The target is a bacterial SMI1/KNR4 family protein.

Target sequence: MNNYQELLPTGYQWVKKQSIFGYEPFSQLQPWYLLSEEKIFWVHKNWRTDKKILVFAQRQDCDSLAGINFDENLNEFNEIYLIQGWTPEGFEIIETYKTFWEWFKSVIDDIQEWVEVE

Starting binder sequence: SLSKEELKEVFRFSVDASLLIRKMRVRGIDASEELFSEIDKIAKKYPNSVQVKYVIARVRRDYEGAYKELKARQ

Backbone model:
């Protein structure tokens, strides 16, 4: 079995090392949480697709997922996809982020909205 | 069936709805009128979308939970 942890980007590793994430239902990144190691999954194992996307995070308030896009041979590909999962066609890619850090900036924006609900 | 742009609009609705429901849970404010206004708008814009119907159904279930909590605090 390949160690999927080794495929995750440096930014992900840094976030985990800081212990600034939690597990469902409690997360330091609410509304986002990083999936536990046993729950990280490939999109093509859940839905019919030829895409190699490794899902590592999920929003608790909707069916949104974050995944790293790889080519067929698992060569380096650092794009992060925002995915709407569990659609009638399986899943839909809603946004693409050039790096883990661009995605993580969007997580901060989501946290801001979450916290600033008055 | 929905275009990518339409999917982004439905996703934004889902997030906005969850934030209204969170306002009910955190602040104890009844956001029902605003929430159902948003539901009505998206339902009318995409009346035949299975995806929109699915998202609305989820939002309504989440709302029911928040509303029960709100009333239990009285």
């Amino acid at each position: 079995m390949n160690n999927y942890q080794e495929l995750l980007p440096t930014g992900y590793q840094w976030v985990k090392k800081q212990s600034i994430f939690g597990y469902e239902p409690f997360s330091q990144l609410q509304p986002w949480y990083l999936l536990s190691e046993e729950k990280i999954f490939w999109v093509h194992k859940n839905w019919r697709t030829d895409k190699k996307i490794l899902v590592f995070a999920q929003r608790q308030d909707c069916d949104s997922l974050a995944g790293i896009n790889f080519d067929e041979n698992l060569n380096e590909f650092n794009e992060i996809y925002l995915i709407q999962g569990w659609t009638p066609e399986g899943f839909e890619i809603i946004e693409t982020y050039k790096t883990f850090w661009e995605w993580f900036k969007s997580v901060i924006d989501d946290i801001q909205e979450w916290v600033e609900v008055e | 069936s929905l275009s990518k742009e339409e999917l982004k609009e439905v996703f934004r609705f889902s997030v906005d709805a969850s934030l209204l429901i969170r306002k009910m849970r955190v602040r104890g404010i009844d956001a029902s009128e605003e929430l159902f206004s948003e539901i009505d708008k998206i339902a009318k814009k995409y009346p035949n979308s299975v995806q929109v119907k699915y998202v609305i159904a989820r939002v309504r279930r989440d709302y029911e939970g928040a509303y029960k909590e709100l009333k239990a605090r009285q």

All the structures and binding effects described here are predicted by computer, and none has been measured in a lab.

## Design 1: S18T/R58F

What happens when the starting binder, our baseline, takes the swaps S18T/R58F?

Result: It becomes a far poorer predicted binder, with no reliable placement on the target. In the baseline, S18 hydrogen-bonds to target D61, while R58 rests against target C62 and forms a salt bridge with D63. Phenylalanine cannot pair with that acid, a plausible cause, though threonine may contribute.

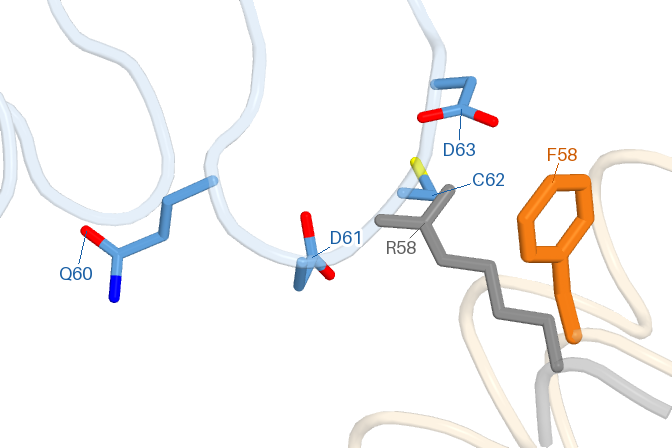
R58F near target Q60, D61, C62 and D63, with the old side chain gray, the new one orange and target residues blue. Here and below, any dashes link polar atoms that lie close in one sampled model; the text counts only contacts that most of the models share.

## Design 2: S1H/V15Q

How does the binder respond to S1H/V15Q?

Result: It is predicted to bind worse. Either residue at position 1 only grazes target E89, and Q15 sits against target R59 as valine did. Elsewhere, binder L19 loses target V117 and binder V50 loses target P88, so the longer, polar glutamine may disturb the fit.

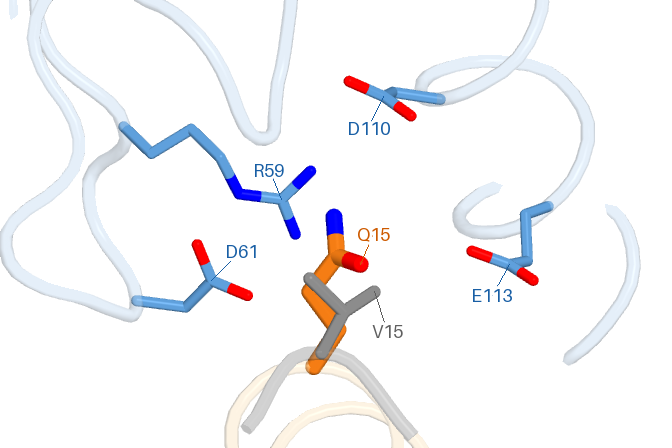
V15Q beside target R59, D61, D110 and E113.

## Design 3: K4Q/S18K

What does K4Q/S18K do?

Result: The pair is predicted to be harmless but no real gain, and the baseline stays. Q4 hydrogen-bonds to the backbone of target I93 and I94, which lysine only brushed. K18 bonds to the backbone of target D61, replacing serine's contacts with that residue. Binder F11, Q51 and Y54 also pick up contacts, so a busier interface need not mean a better prediction.

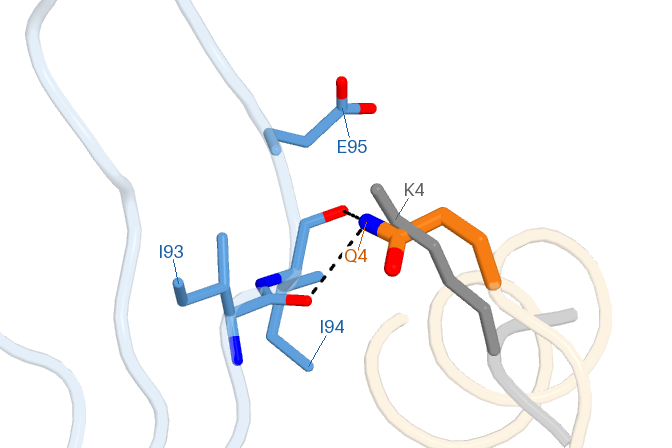
K4Q alongside target I93, I94 and E95.

## Design 4: K23M/Q51S

Where does K23M/Q51S leave the binder?

Result: It is inferior by the score. M23 settles against target V117, which lysine hardly reached, but S51 gives up glutamine's contact with target T87. Serine is probably too short to span that gap, and the new hydrophobic contact does not appear to compensate.

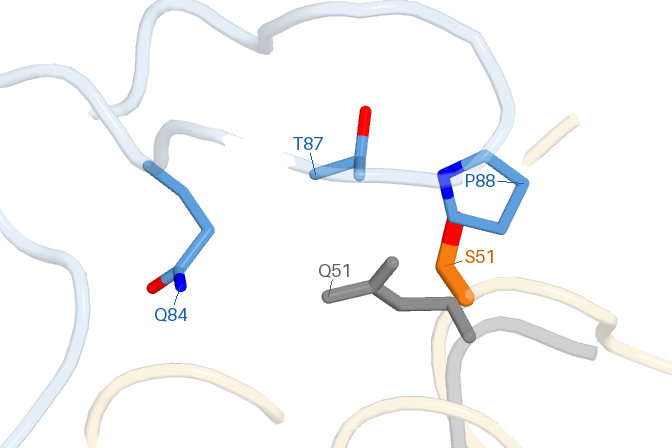
Q51S with target Q84, T87 and P88.

## Design 5: L19I/R58M

How does L19I/R58M fare?

Result: It is predicted to bind far worse, and its position on the target is uncertain. The baseline's L19 nestles against target E113, W114 and V117. Isoleucine branches closer to the backbone and may fit poorly there, while methionine lacks the charge that pairs R58 with target D63. Either swap could be responsible.

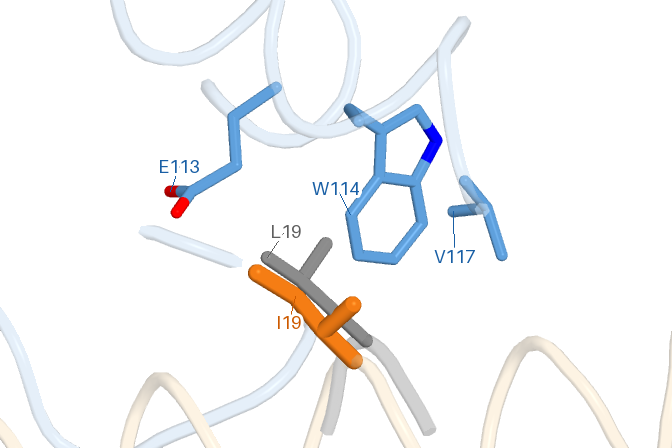
L19I among target E113, W114 and V117.

## Design 6: K4F/R22G

What is the effect of K4F/R22G?

Result: The swaps are predicted to be very harmful, leaving no dependable bound arrangement. Binder K4 had little contact to lose, but R22 lay against target W114 and V117 and hydrogen-bonded to the W114 backbone. Glycine removes that side chain and tends to destabilize helices, making it the likelier cause.

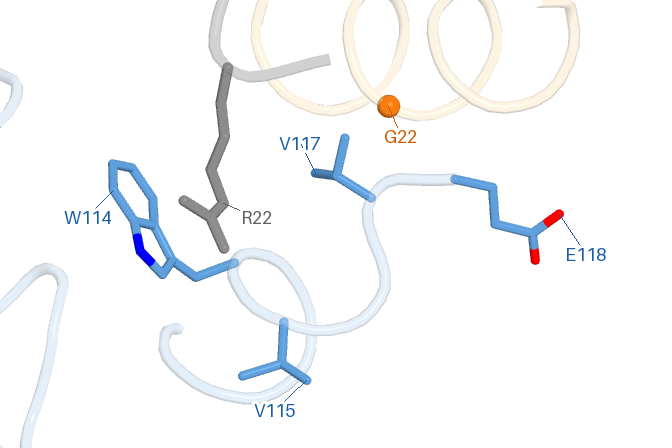
R22G, overlaid on the baseline's pose, near target W114, V115, V117 and E118.

## Design 7: K8L/R58T

How does K8L/R58T compare with the baseline?

Result: This is a much poorer predicted binder that cannot be placed with confidence. In the baseline, K8 leans on target I94 and pairs with E95, while R58 pairs with target D63. Neutral replacements can form neither salt bridge, which probably matters on such an acidic surface.

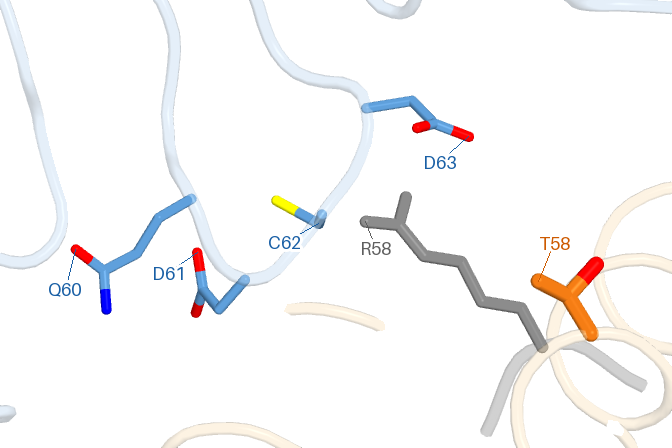
R58T, overlaid on the baseline's pose, beside target Q60, D61, C62 and D63.

## Design 8: S1G/L19V

What comes of S1G/L19V?

Result: The design is far inferior by the score, and no clear binding mode emerges. Binder S1 only skims target E89, so suspicion falls on position 19. Valine is shorter than leucine and, like isoleucine, branches early, so it may fail to fill the space by target W114 and V117.

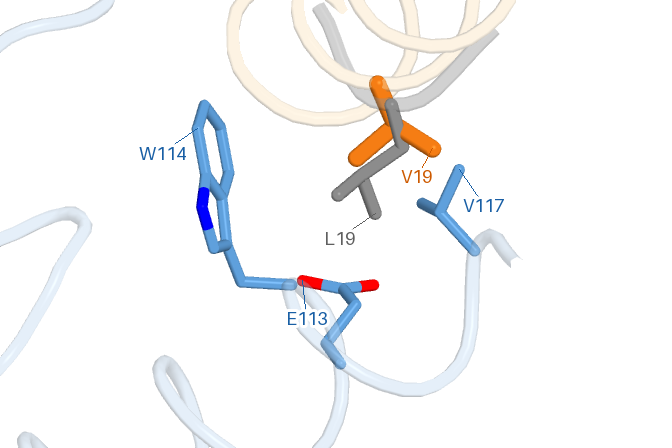
L19V next to target E113, W114 and V117.

## Design 9: A31V/R58K

What happens with A31V/R58K?

Result: This is a better predicted binder, and both swaps enter the baseline. K58 trades arginine's salt bridge with target D63 for a hydrogen bond to the D61 backbone, while lying against C62 and D63. Binder L7 and Q51 gain contact with target W86, and binder V50 loses target P88.

Lysine keeps a positive charge by this acidic stretch, and its smaller tip may fit more easily. Neither residue at position 31 makes lasting contact with the target, but valine could act through the binder's fold, so the credit belongs to the pair.

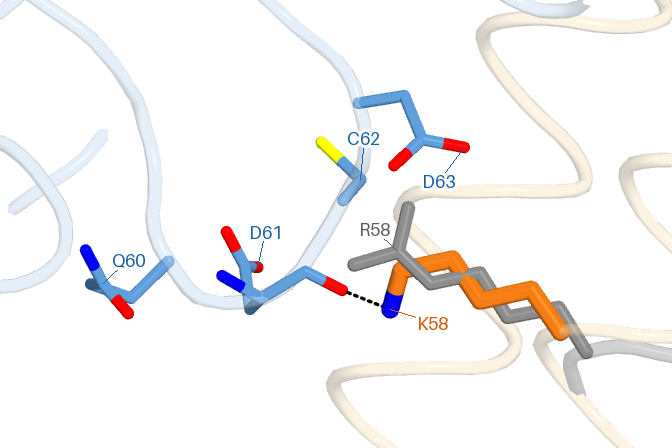
R58K beside target Q60, D61, C62 and D63.

## Design 10: L7R/Y54I

How does the new baseline take L7R/Y54I?

Result: It is predicted to bind worse. R7 forms a salt bridge with target E92 but loses leucine's contact with W86. Binder Y54 covered target W86, T87 and P88, whereas isoleucine reaches only P88. Binder K58 also loses target D61 and C62. The new charge pair and a few gains elsewhere seem a poor trade for packing around the tryptophan loop.

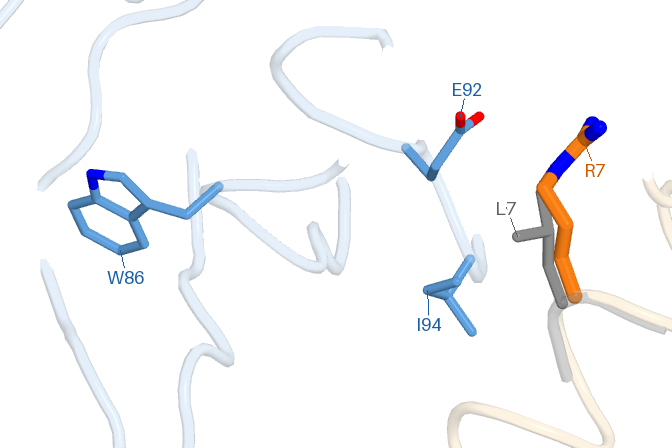
L7R with target W86, E92 and I94.

## Design 11: V26T/Q51R

What does V26T/Q51R change?

Result: The pair is predicted to be very harmful. The binder shifts on the target, and neither new residue holds a steady contact. V26 had only brushed target E118, but Q51 had rested on target W86, which binder L7 now loses too. A long, charged arginine may be hard to accommodate there.

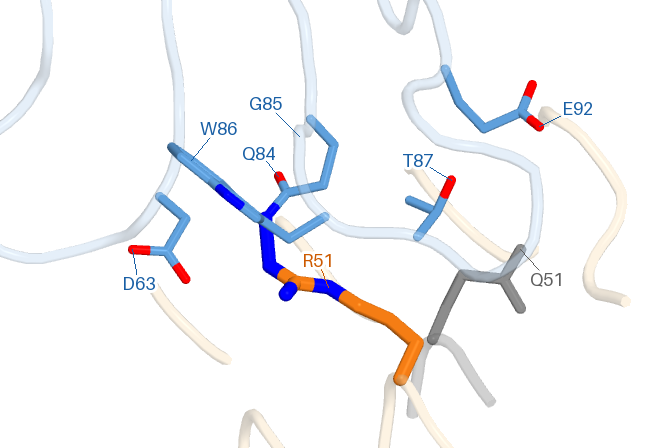
Q51R near target Q84, G85, W86 and T87.

## Design 12: F11L/R27W

Where does F11L/R27W land?

Result: It is a far poorer predicted binder, without a trustworthy docked structure. The baseline's F11 spreads across target L82, Q84, W86 and I94, and its R27 lies against target E118. Leucine may cover too little of the first patch, and tryptophan puts uncharged bulk near an acid. The two effects cannot be separated here.

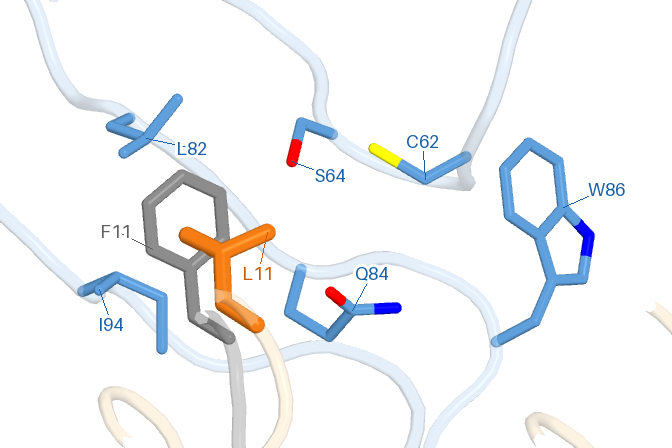
F11L among target L82, Q84, W86 and I94.

## Design 13: L7K/L19S

How does L7K/L19S perform?

Result: By the score, it is far inferior. Like arginine, K7 pairs with target E92 and loses W86. S19 scarcely reaches target V117, where leucine touched E113, W114 and V117 together. Other contacts come and go, but a small polar residue facing this largely hydrophobic patch is a likely cost.

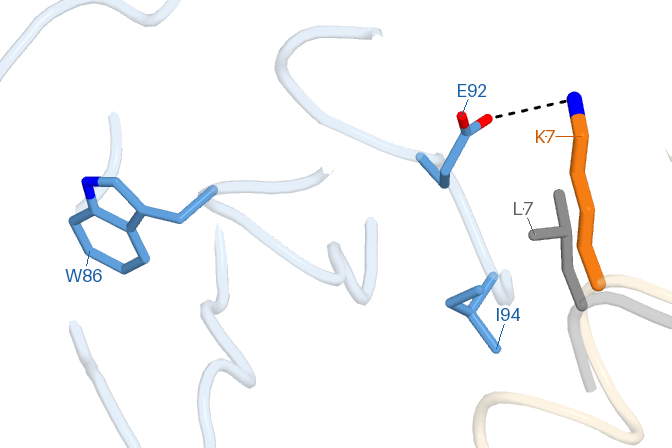
L7K beside target W86, E92 and I94.

## Design 14: L7V/F11M

What follows from L7V/F11M?

Result: The design is predicted to bind worse. V7 touches target Q84 instead of W86 and E92, while M11 keeps target Q84 and I94 but loses L82 and W86. Binder K58 exchanges its contacts with target D61 and C62 for a salt bridge to D63. Both swaps stay hydrophobic, suggesting that shape matters too.

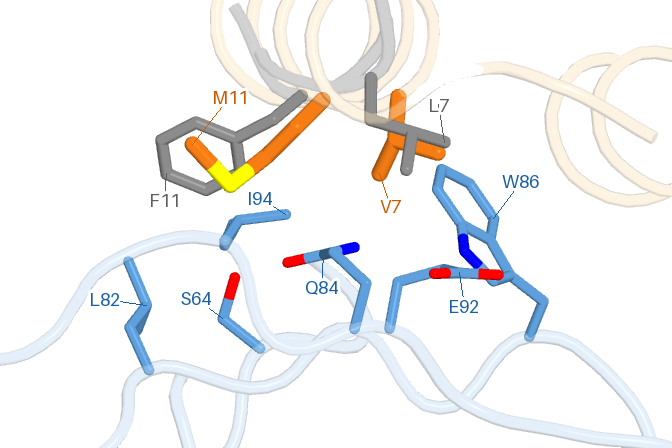
L7V/F11M with target L82, Q84, W86, E92 and I94.

## Design 15: L7I/V15Q

What is the outcome of L7I/V15Q?

Result: These swaps are predicted to be very harmful. I7 keeps target E92 but loses W86, as every replacement for L7 has. Q15 hydrogen-bonds to target R59 where valine simply rested against it. Lost packing may outweigh that bond, though such modest changes do not fully explain so large a drop.

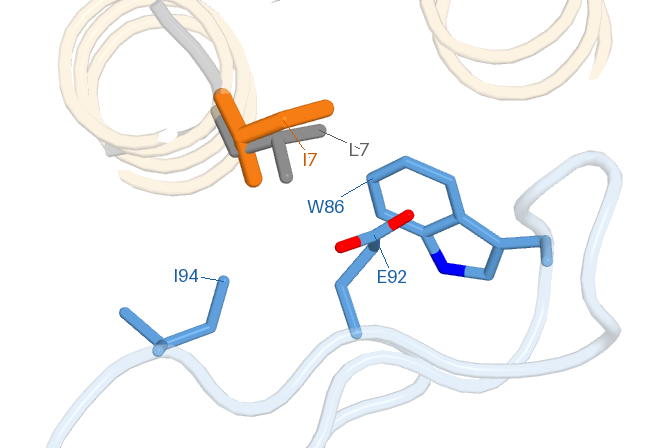
L7I near target W86, E92 and I94.

## Design 16: F11Y/S14N

How does the binder respond to F11Y/S14N?

Result: It is predicted to bind better, and both swaps join the baseline. Y11 keeps an aromatic ring against target L82 and I94 and adds a hydrogen bond to S64, though it no longer touches Q84 or W86. Where S14 only grazed target C62, N14 sits against it and hydrogen-bonds to both its backbone and target Q84.

Binder L7 and Q51 lose target W86, so those contacts are not indispensable, and binder K58 loses target D63. Together, the swaps appear to satisfy nearby polar groups while preserving the central hydrophobic packing.

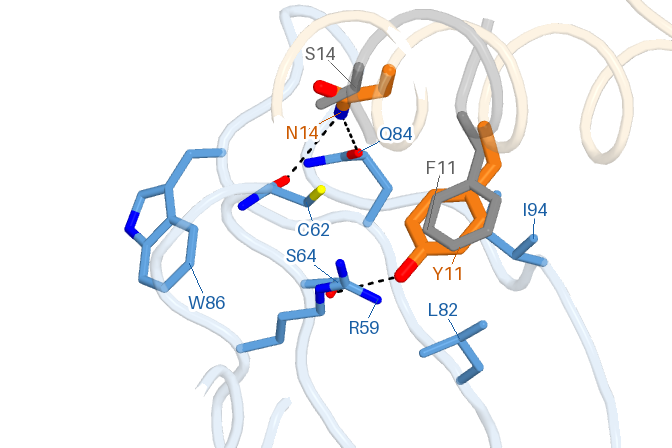
F11Y/S14N among target C62, S64, L82, Q84 and I94.

## Design 17: S1N/S49A

What does S1N/S49A do?

Result: It yields a much poorer predicted binder whose placement is unreliable. Both serines lie in binder loops, and neither touches the target consistently, so the contacts do not explain this outcome. An effect on the binder's own structure is possible.

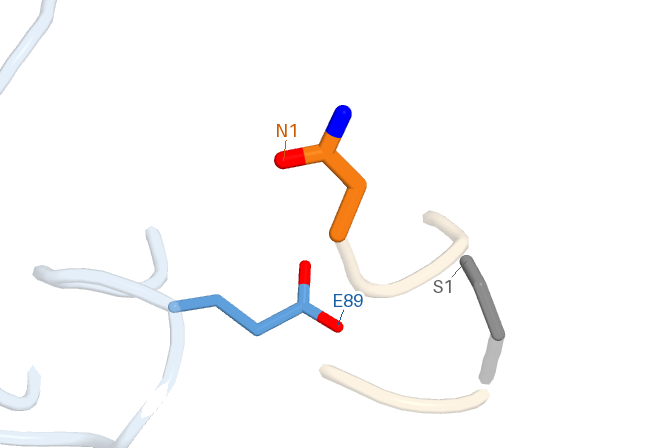
S1N, overlaid on the baseline's pose, with target E89.

## Design 18: Y11E/K58R

How does Y11E/K58R compare with the baseline?

Result: It is predicted to bind far worse. E11 still hydrogen-bonds to target S64 and touches I94, but loses L82. R58 regains the salt bridge with target D63 in place of the bond to the D61 backbone. Binder N14 loses its hydrogen bonds, and binder L19 loses target V117. Putting an acid on the ring's hydrophobic patch is probably the larger cost, since arginine at 58 was tolerated in the starting binder.

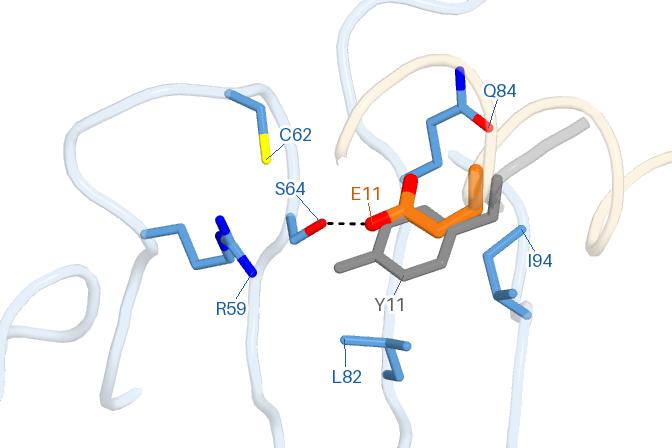
Y11E beside target C62, S64, L82, Q84 and I94.

## The final binder

Design 16 is the best overall. It carries F11Y/S14N/A31V/R58K, has a confidently modelled interface, and is predicted to bind far better than the starting binder.

Final sequence: SLSKEELKEVYRFNVDASLLIRKMRVRGIDVSEELFSEIDKIAKKYPNSVQVKYVIAKVRRDYEGAYKELKARQ

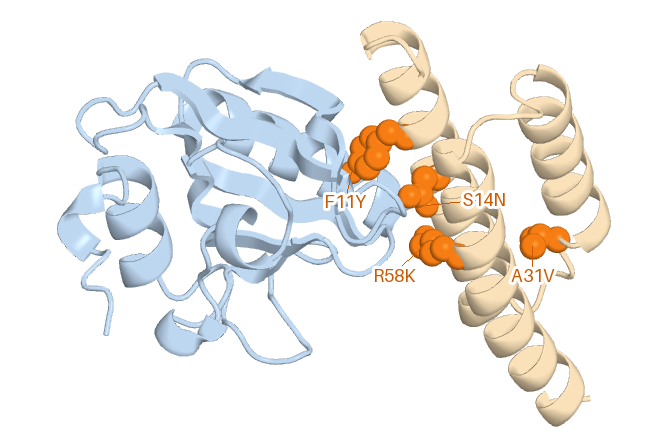
The whole final complex, with the target pale blue, the binder pale orange and the side chains of F11Y/S14N/A31V/R58K as orange spheres.

## What this target wants

The swaps all come in pairs, so preferences at single positions are inferences. On the binder's first helix, the predictions favor an aromatic ring at 11 against target L82 and I94. Tyrosine there with asparagine at 14 does best, adding hydrogen bonds to target S64, C62 and Q84. Leucine is favored at 19, against target W114 and V117, and also at 7, with valine at 15.

Around this core, the predictions favor positive side chains facing the target's acids: binder K8, R12 and R22 pair with target E95, E113 and E118, respectively. On the third helix, they favor lysine at 58 by target D61 and C62, tyrosine at 54 across the target's W86 loop, and keeping glutamine at 51.

They argue against a neutral residue at 58, losing the ring at 11 or 54, glycine at 22, glutamine at 15, and smaller, polar or early-branching replacements for the leucines at 7 and 19. New polar contacts look most useful when the hydrophobic core stays in place, and even loop residues off the interface cannot be assumed free to change.